A cysteine sits on a helix of bacterial adenosylcobinamide kinase, one turn from a glycine, in a patch of uncharged residues bordered by arginines, glutamates and a lysine. That helix, a neighboring loop and a few strand residues form the site for a 78-residue minibinder. All structures and outcomes here are computed, not measured, and each verdict comes from comparing one predicted interface with another.

Target sequence: MILIIGGSHQGKYKYAASQYDEKNIWNEFHLFVKEKLEQGKTPEEIESEVNERIGLNSKLVIISNELGCGIVPFTKEDRDYRELTGRLLCKIAEKSDAVFRMTCGIAQRIK

Starting binder: SEELIEALRKFAEYLLEKFKYIISVDFYLDEDGYLYINVFGFKDDPKVKEEIQKFKEKLAYELGITNVIVKYYAFDNN

Modelled complex:
Amino acid sequence: MILIIGGSHQGKYKYAASQYDEKNIWNEFHLFVKEKLEQGKTPEEIESEVNERIGLNSKLVIISNELGCGIVPFTKEDRDYRELTGRLLCKIAEKSDAVFRMTCGIAQRIK
Amino acid sequence: SEELIEALRKFAEYLLEKFKYIISVDFYLDEDGYLYINVFGFKDDPKVKEEIQKFKEKLAYELGITNVIVKYYAFDNN
């Protein structure tokens, strides 16, 4: 399993598609978490869905934005979203064979 | 304040650039005026803890901000 992170418009999908089979790409992982929270899913339910998808396909290439520079006052919803996404990305990174950070189209291997 | 925001942004960029095991760094103020510094990574690194402590001291000395809570979430790669 592979994880690719970086800011918006840093070339994450283009890099993933150039190196890996597109059928295994799970793009916009951070939006999956946001949408599930908006549907009223609990963190435990969301983590269970993530673990299930990982278990079904060991070749997943997960692409997510980094949420790391949230500095101004947050709503409770935004704080919950950021914390859950951050926690899940850490767990995905732990289980991944490699982790890349994209900056301006350049991939840096960080695991 | 704009000084605080810039200091926080620079510190986040520094951590993410210097420590390849750090995935994200979040900051928020709660309703009681506590500044949370949430650091997420897949490895526990004592040097990251040292940098966070230095930054806390900078916040206190330069900006008068002492109500700081740090949460460092790190998981080992097994």

At the start, the binder lays its sheet against the target helix. Binder Phe40 covers target Glu83, Gly86 and Arg87, binder Ile23 meets target Leu89, and binder Asp26 forms a salt bridge with target Arg82. On one flank, binder Ile5 and Phe27 rest on target Ile71. On the other, binder Phe42 meets target Ala93 and Ile110, while binder Phe75 lies on the target's helical cysteine, Cys90.

What does F19Y+F75G do, adding a hydroxyl to one binder loop and taking a ring from another?

Result: Predicted binding is improved, and this variant becomes the current lead. Binder position 19 has no lasting contact with either side chain. Binder Phe75 presses on target Cys90 and Glu94, whereas glycine only grazes them and Lys91. Contacts shift elsewhere too: binder Glu31 gains a salt bridge to target Arg79, and binder Phe27 loses its backbone hydrogen bond to target Gly70. Removing the ring may let the binder settle differently, though this round cannot separate the mutations.

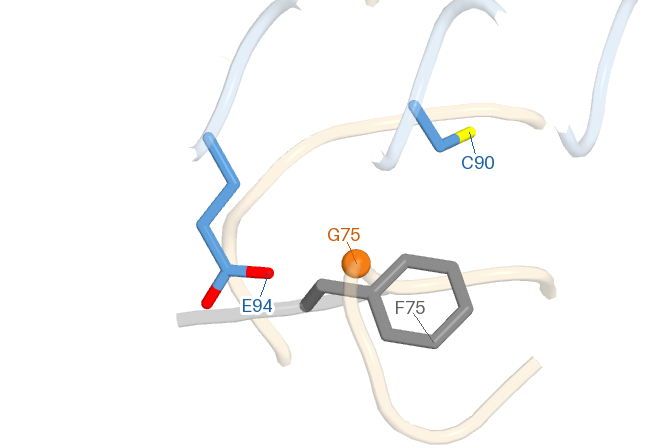
F75G beside target Cys90 and Glu94, with the old side chain in gray, the new in orange and target residues in blue. In every panel, a dashed line is a polar contact in that particular model; the discussion ignores those that don't recur across predictions.

How does Y73E+D76H fare, in the binder's third strand and the loop after it?

Result: It ranks lower and is set aside. In the lead, binder Tyr73 lies against target Arg87, and binder Asp76 makes a backbone hydrogen bond with target Glu94 despite their like charges. The variant cannot be placed reliably, so its contacts are unknown. Losing an aromatic face against arginine is a plausible cost, but the histidine could also be responsible.

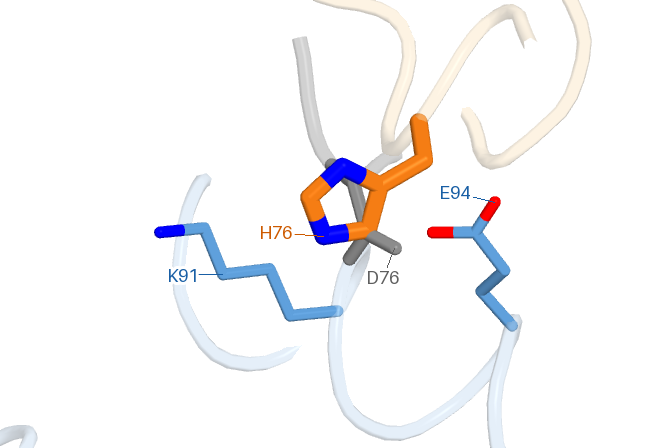
D76H with target Lys91 and Glu94.

What about I23V+D76N+N78I, which alters the first strand and the tail together?

Result: The calculation strongly disfavors it, and the lead stands. Beforehand, binder Ile23 nestles against target Ile5 and Cys90, its backbone bonded to target Arg101, while binder Asp76 meets target Glu94 and binder Asn78 rests on target Arg87. Afterward, no trustworthy arrangement emerges, and any of the mutations might be to blame.

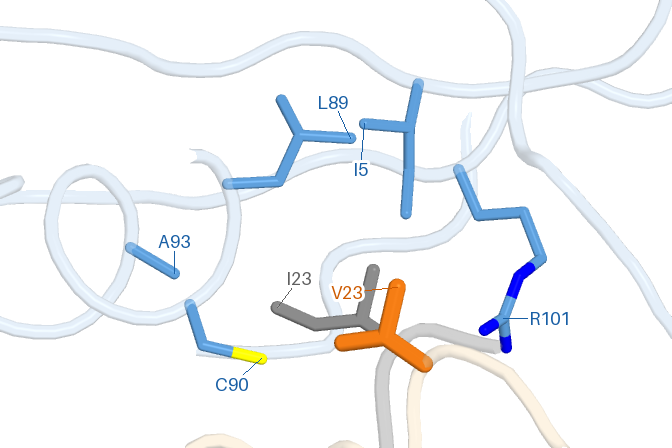
I23V among target Ile5, Leu89, Cys90, Ala93 and Arg101.

And D76N alone?

Result: Predicted binding is essentially unchanged, so Asp76 stays. The binder's new amide keeps the backbone hydrogen bond to target Glu94 and removes the like-charge pairing, to no evident benefit. This points toward I23V or N78I as the trouble in the previous round.

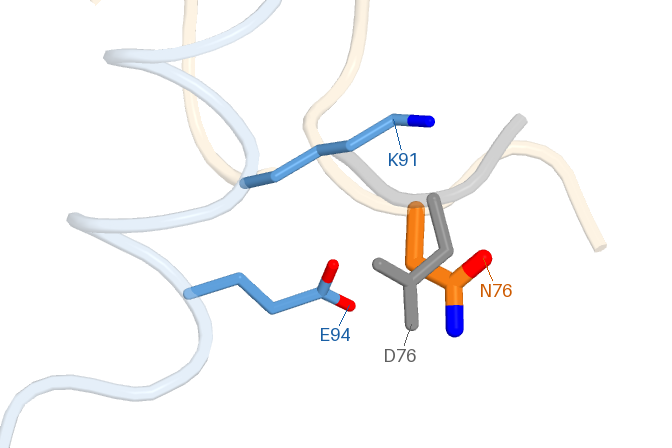
D76N near target Lys91 and Glu94.

What follows from Y14F+L29P, in the first helix and first strand?

Result: The variant ranks about level with the lead and is not kept. Binder position 14 stays out of steady contact. Binder Leu29 skims target Val72, Pro73, Phe74 and Arg79, and proline skims only the arginine. Binder Tyr73 gains a hydrogen bond to target Glu83 as binder Asn38 loses one, so gains and losses may cancel.

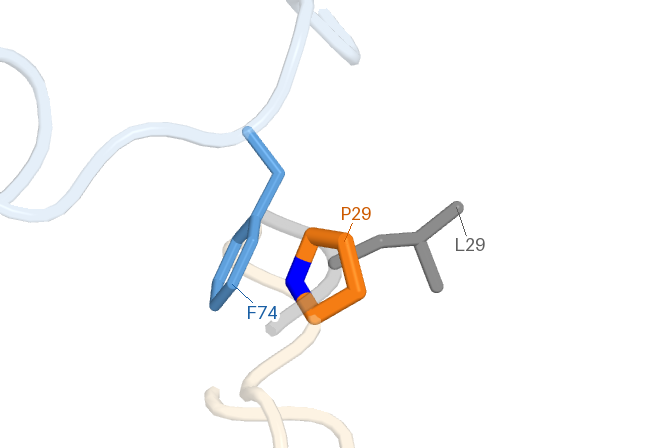
L29P with target Phe74.

How does the complex respond to D26L+A74S, trading a strand acid for leucine and a loop alanine for serine?

Result: The pair is predicted to stabilize the complex, and both mutations join the lead. Binder Asp26 touches target Gly68 and pairs with the charge of target Arg82; leucine instead packs against that arginine. Binder Ser74 brushes target Cys90, where alanine has no steady contact. Arginine has a hydrocarbon stem, and covering it may serve better than stripping water from an acid to make a salt bridge, although the serine could share the credit.

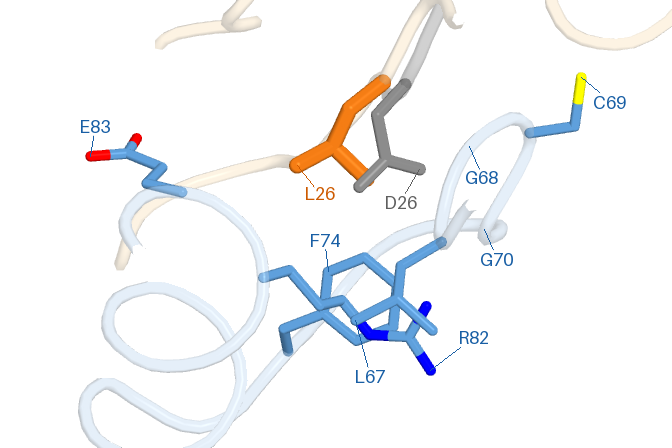
D26L with target Arg82, Glu83 and the loop from Leu67 to Gly70.

Where does I23V+N78D land?

Result: It ranks far lower and is dropped. In the lead, binder Ile23 sits against target Ile5 and Cys90, and binder Asn78 both packs and hydrogen-bonds with target Arg87 and Lys91. The variant has no dependable placement. Valine at binder position 23 now appears in two steep declines, but each time with a mutation at 78, so the cause remains ambiguous.

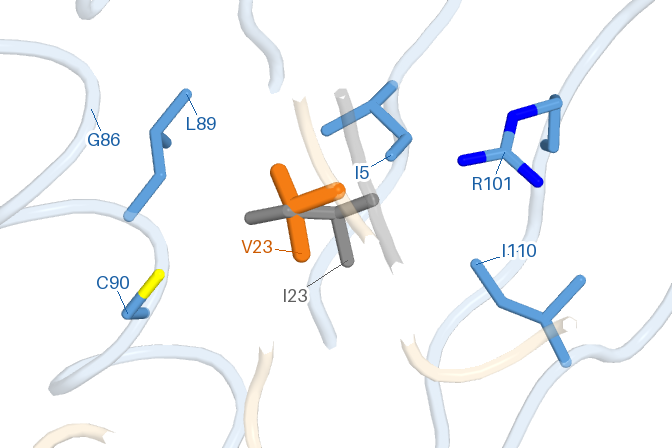
I23V with target Ile5, Gly86, Leu89, Cys90, Arg101 and Ile110.

What happens when L16Y puts an aromatic ring on the first helix?

Result: Predicted binding is reduced, and leucine stays. Binder Leu16 scarcely reaches target Arg101, while tyrosine lies against it and binder Ile23 regains its backbone bond there. However, binder Glu31 loses its salt bridge to target Arg79, and binder Asn78 its hydrogen bond to the backbone of target Arg87. The local gain may come at the expense of the wider fit.

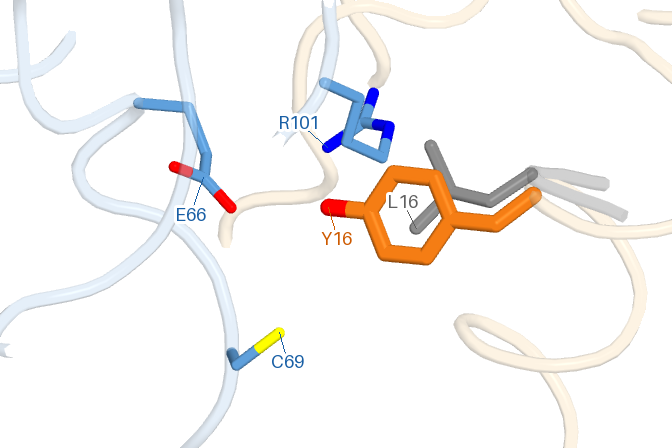
L16Y beside target Glu66, Cys69 and Arg101.

What does I23Q, a polar amide in the first strand, do by itself?

Result: It is strongly disfavored by the calculation and is discarded. Binder Ile23 packs against target Ile5 and Cys90, and with glutamine the binder finds no convincing position. Here the mutation is isolated, and the likely explanation is that this nonpolar patch offers an amide little in exchange for its water.

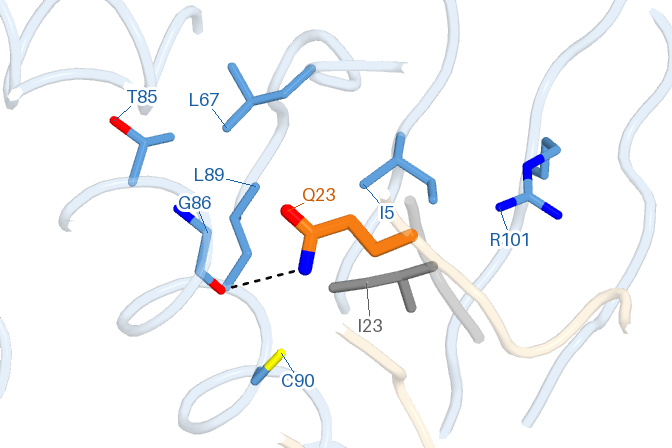
I23Q amid target Ile5, Leu67, Leu89, Cys90 and Arg101.

And the opposite kind of swap, N38V, in the second strand?

Result: It ranks higher and becomes the current lead. Binder Asn38 hydrogen-bonds to target Glu83, which valine hardly touches. That glutamate now takes a salt bridge from binder Lys71 and a hydrogen bond from binder Tyr73, while binder Leu8 gains contact with target Ile71. Valine suits a strand, and it may also free the glutamate for better partners.

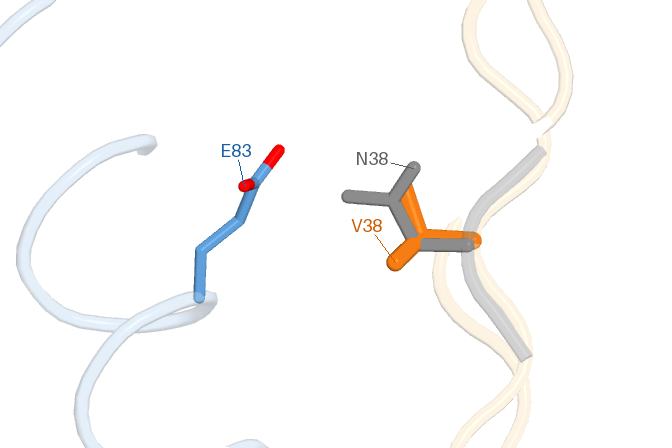
N38V next to target Glu83.

What comes of S24N+N78R, lengthening side chains in the first strand and at the binder's end?

Result: Predicted binding is greatly reduced, so neither is kept. Binder Asn24 retains serine's contact with target Glu66 and adds a hydrogen bond to its backbone. Binder Arg78, however, holds on to nothing, whereas Asn78 has a hydrogen-bond network with target Arg87 and packs against Lys91. A positive side chain probably suits those positive neighbors poorly, though it is not tested alone.

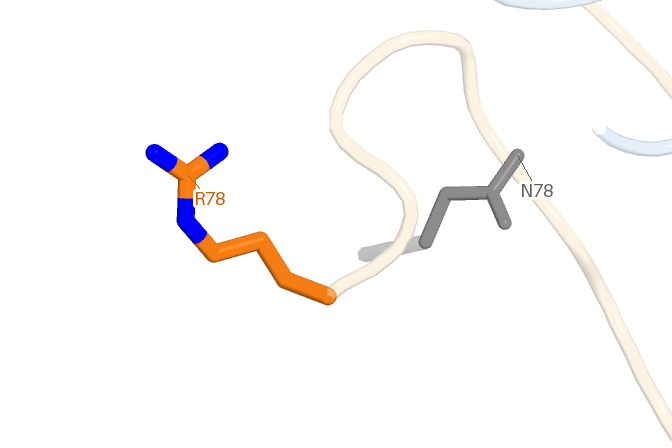
N78R, with the old binder laid onto the new pose and no target residue near enough to draw.

How does K20G+F27L+F40Y compare, spanning a loop and two strands?

Result: It is predicted to destabilize the complex substantially, and the lead is retained. Binder Gly20 and Leu27 only skim target Ile110 and Ile71, respectively, where lysine and phenylalanine pack. Binder Tyr40 keeps phenylalanine's contacts with target Gly86, Arg87 and Cys90 but not Glu83, which also loses its hydrogen bond from binder Tyr73. Packing thins in several places, so no single mutation can be blamed.

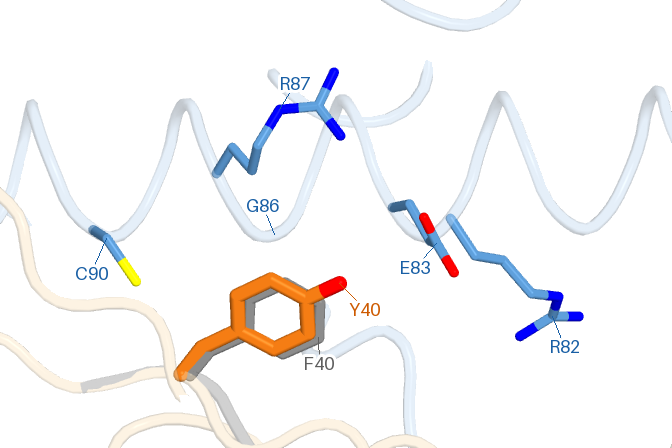
F40Y with target Arg82, Glu83, Gly86, Arg87 and Cys90.

What if F27I+L29I places two isoleucines in the first strand?

Result: The calculation shows no clear preference, and the lead stays. Binder Ile27 rests on target Ile71 as phenylalanine does, suggesting that a ring is not essential here. Binder position 29 merely trades a glancing contact with target Phe74 for one with Arg79.

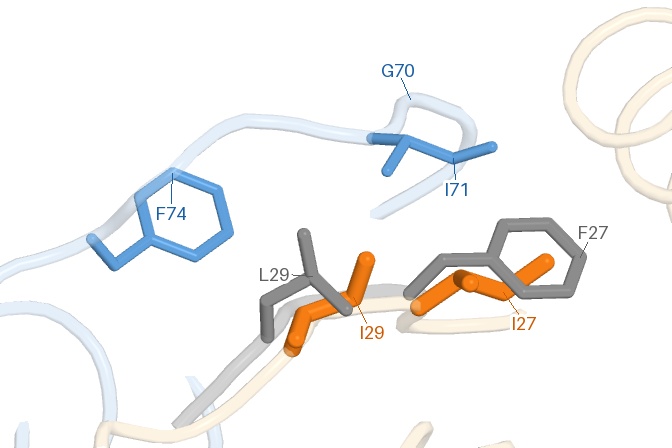
F27I+L29I alongside target Gly70, Ile71 and Phe74.

What is the effect of A60F, in the second helix?

Result: Predicted binding is about the same, and alanine remains. Neither side chain engages the target steadily, so the added hydrophobic surface appears to have nothing there to cover.

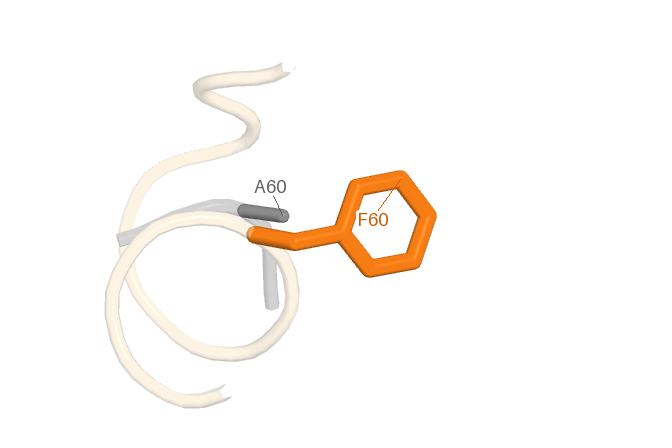
A60F, with no target residue close enough to show.

What happens when G75F restores the starting residue in the tail?

Result: The variant ranks far lower, so glycine stays. Binder Gly75 lightly touches target Cys90 and Glu94, while phenylalanine packs against Lys91 and Glu94. More contact thus accompanies a poorer prediction, and the contacts alone do not say why. Glycine's small size or backbone freedom may help seat the tail, which would support a role for F75G in the first round.

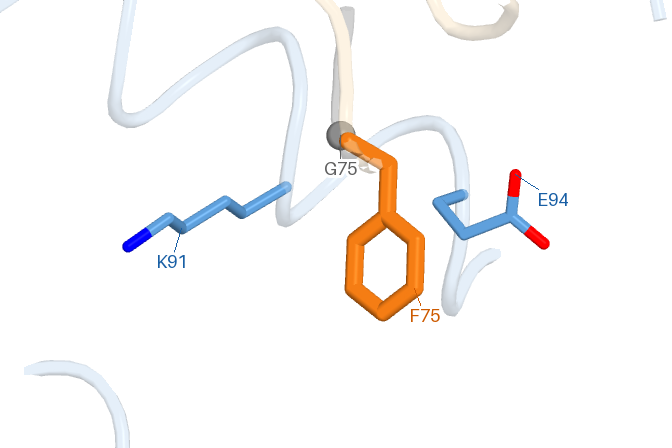
G75F beside target Lys91 and Glu94.

How about I23N+L29M+E31M, along the first strand and the following loop?

Result: It is heavily disfavored by the calculation and goes no further. In the lead, binder Ile23 engages target Ile5, Cys90 and Arg101, binder Leu29 just reaches target Phe74, and binder Glu31 has no steady partner. The variant's placement is too uncertain to read. By analogy with I23Q, the amide at 23 is the main suspect.

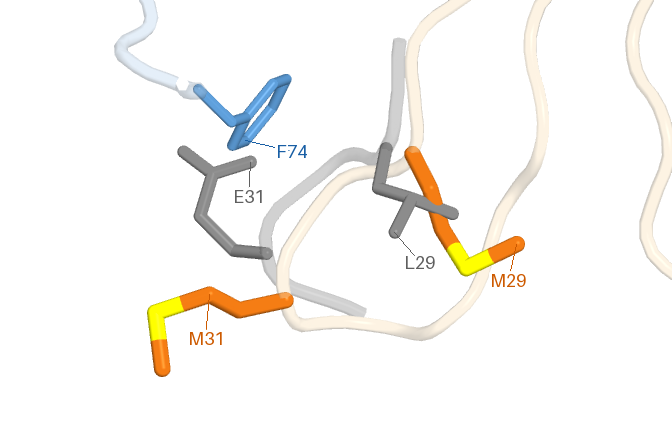
L29M+E31M near target Phe74, with the variant laid onto the earlier design's pose.

What does Y14F do on its own?

Result: It ranks alongside the lead and is not adopted. Binder position 14 lacks a lasting target contact with or without its hydroxyl. Binder Ile23 picks up contact with target Leu89, without a noticeable effect on the ranking.

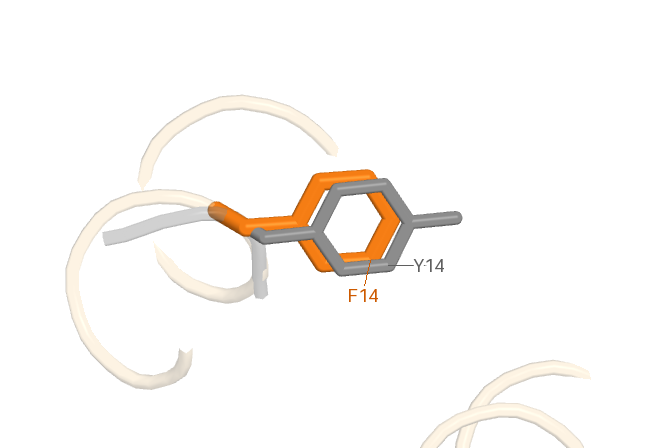
Y14F, with no target residue within drawing range.

And I5E+L29I+D76S, spread over helix, strand and tail?

Result: The combination is favored by the calculation and becomes the current lead. Binder Glu5 packs against target Ile71, which the outgoing isoleucine only grazes, and binder Ile29 joins it there, replacing leucine's faint contact with target Phe74. Binder Ser76 makes a backbone hydrogen bond with target Glu94 in place of aspartate's like-charge approach. Credit cannot be divided, particularly as earlier variants with L29I or an uncharged Asn76 bring no gain.

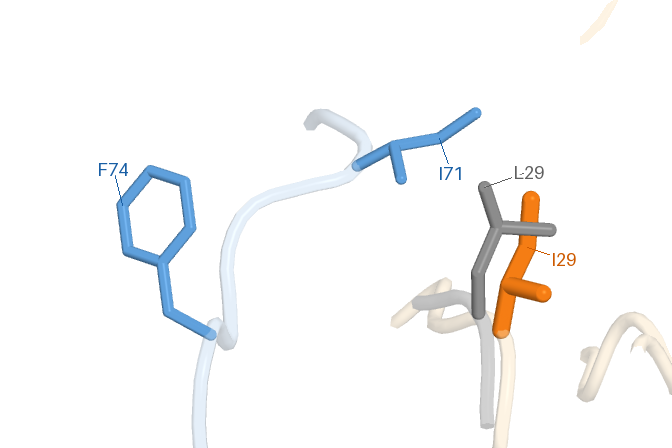
L29I with target Ile71 and Phe74.

This is the best design overall. It carries I5E+F19Y+D26L+L29I+N38V+A74S+F75G+D76S, ranks far higher than the start and has a confidently predicted interface.

Final binder: SEELEEALRKFAEYLLEKYKYIISVLFYIDEDGYLYIVVFGFKDDPKVKEEIQKFKEKLAYELGITNVIVKYYSGSNN

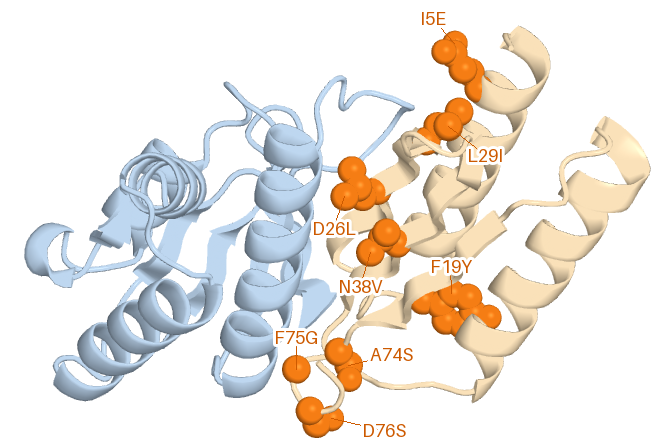
The whole final complex, with the target pale blue, the binder pale orange and side chains that differ from the start as orange spheres.

So what does this target want from a binder? The predictions favor a nonpolar center: binder Ile23 against target Ile5, Leu89 and Cys90, binder Phe40 over target Gly86 and its neighbors, and binder Leu26 along target Arg82. On the flanks, binder Lys20 and Phe42 cover target Ile110, while binder positions 5, 8, 27 and 29 gather around target Ile71 with mostly hydrophobic side chains.

Polar contacts complete the favored design. Valine at binder position 38 leaves target Glu83 to binder Tyr28, Lys71 and Tyr73, and binder Glu31 pairs with target Arg79. In the binder's tail, glycine is preferred at 75, with neutral, polar Ser76 and Asn78 bonding to target Glu94 and Arg87, respectively.

The clearest things to avoid in the binder, by these predictions, are glutamine at 23, phenylalanine at 75 and tyrosine at 16. Every other replacement tried for Ile23, and every one for Asn78, is also strongly disfavored, though always in company with other mutations.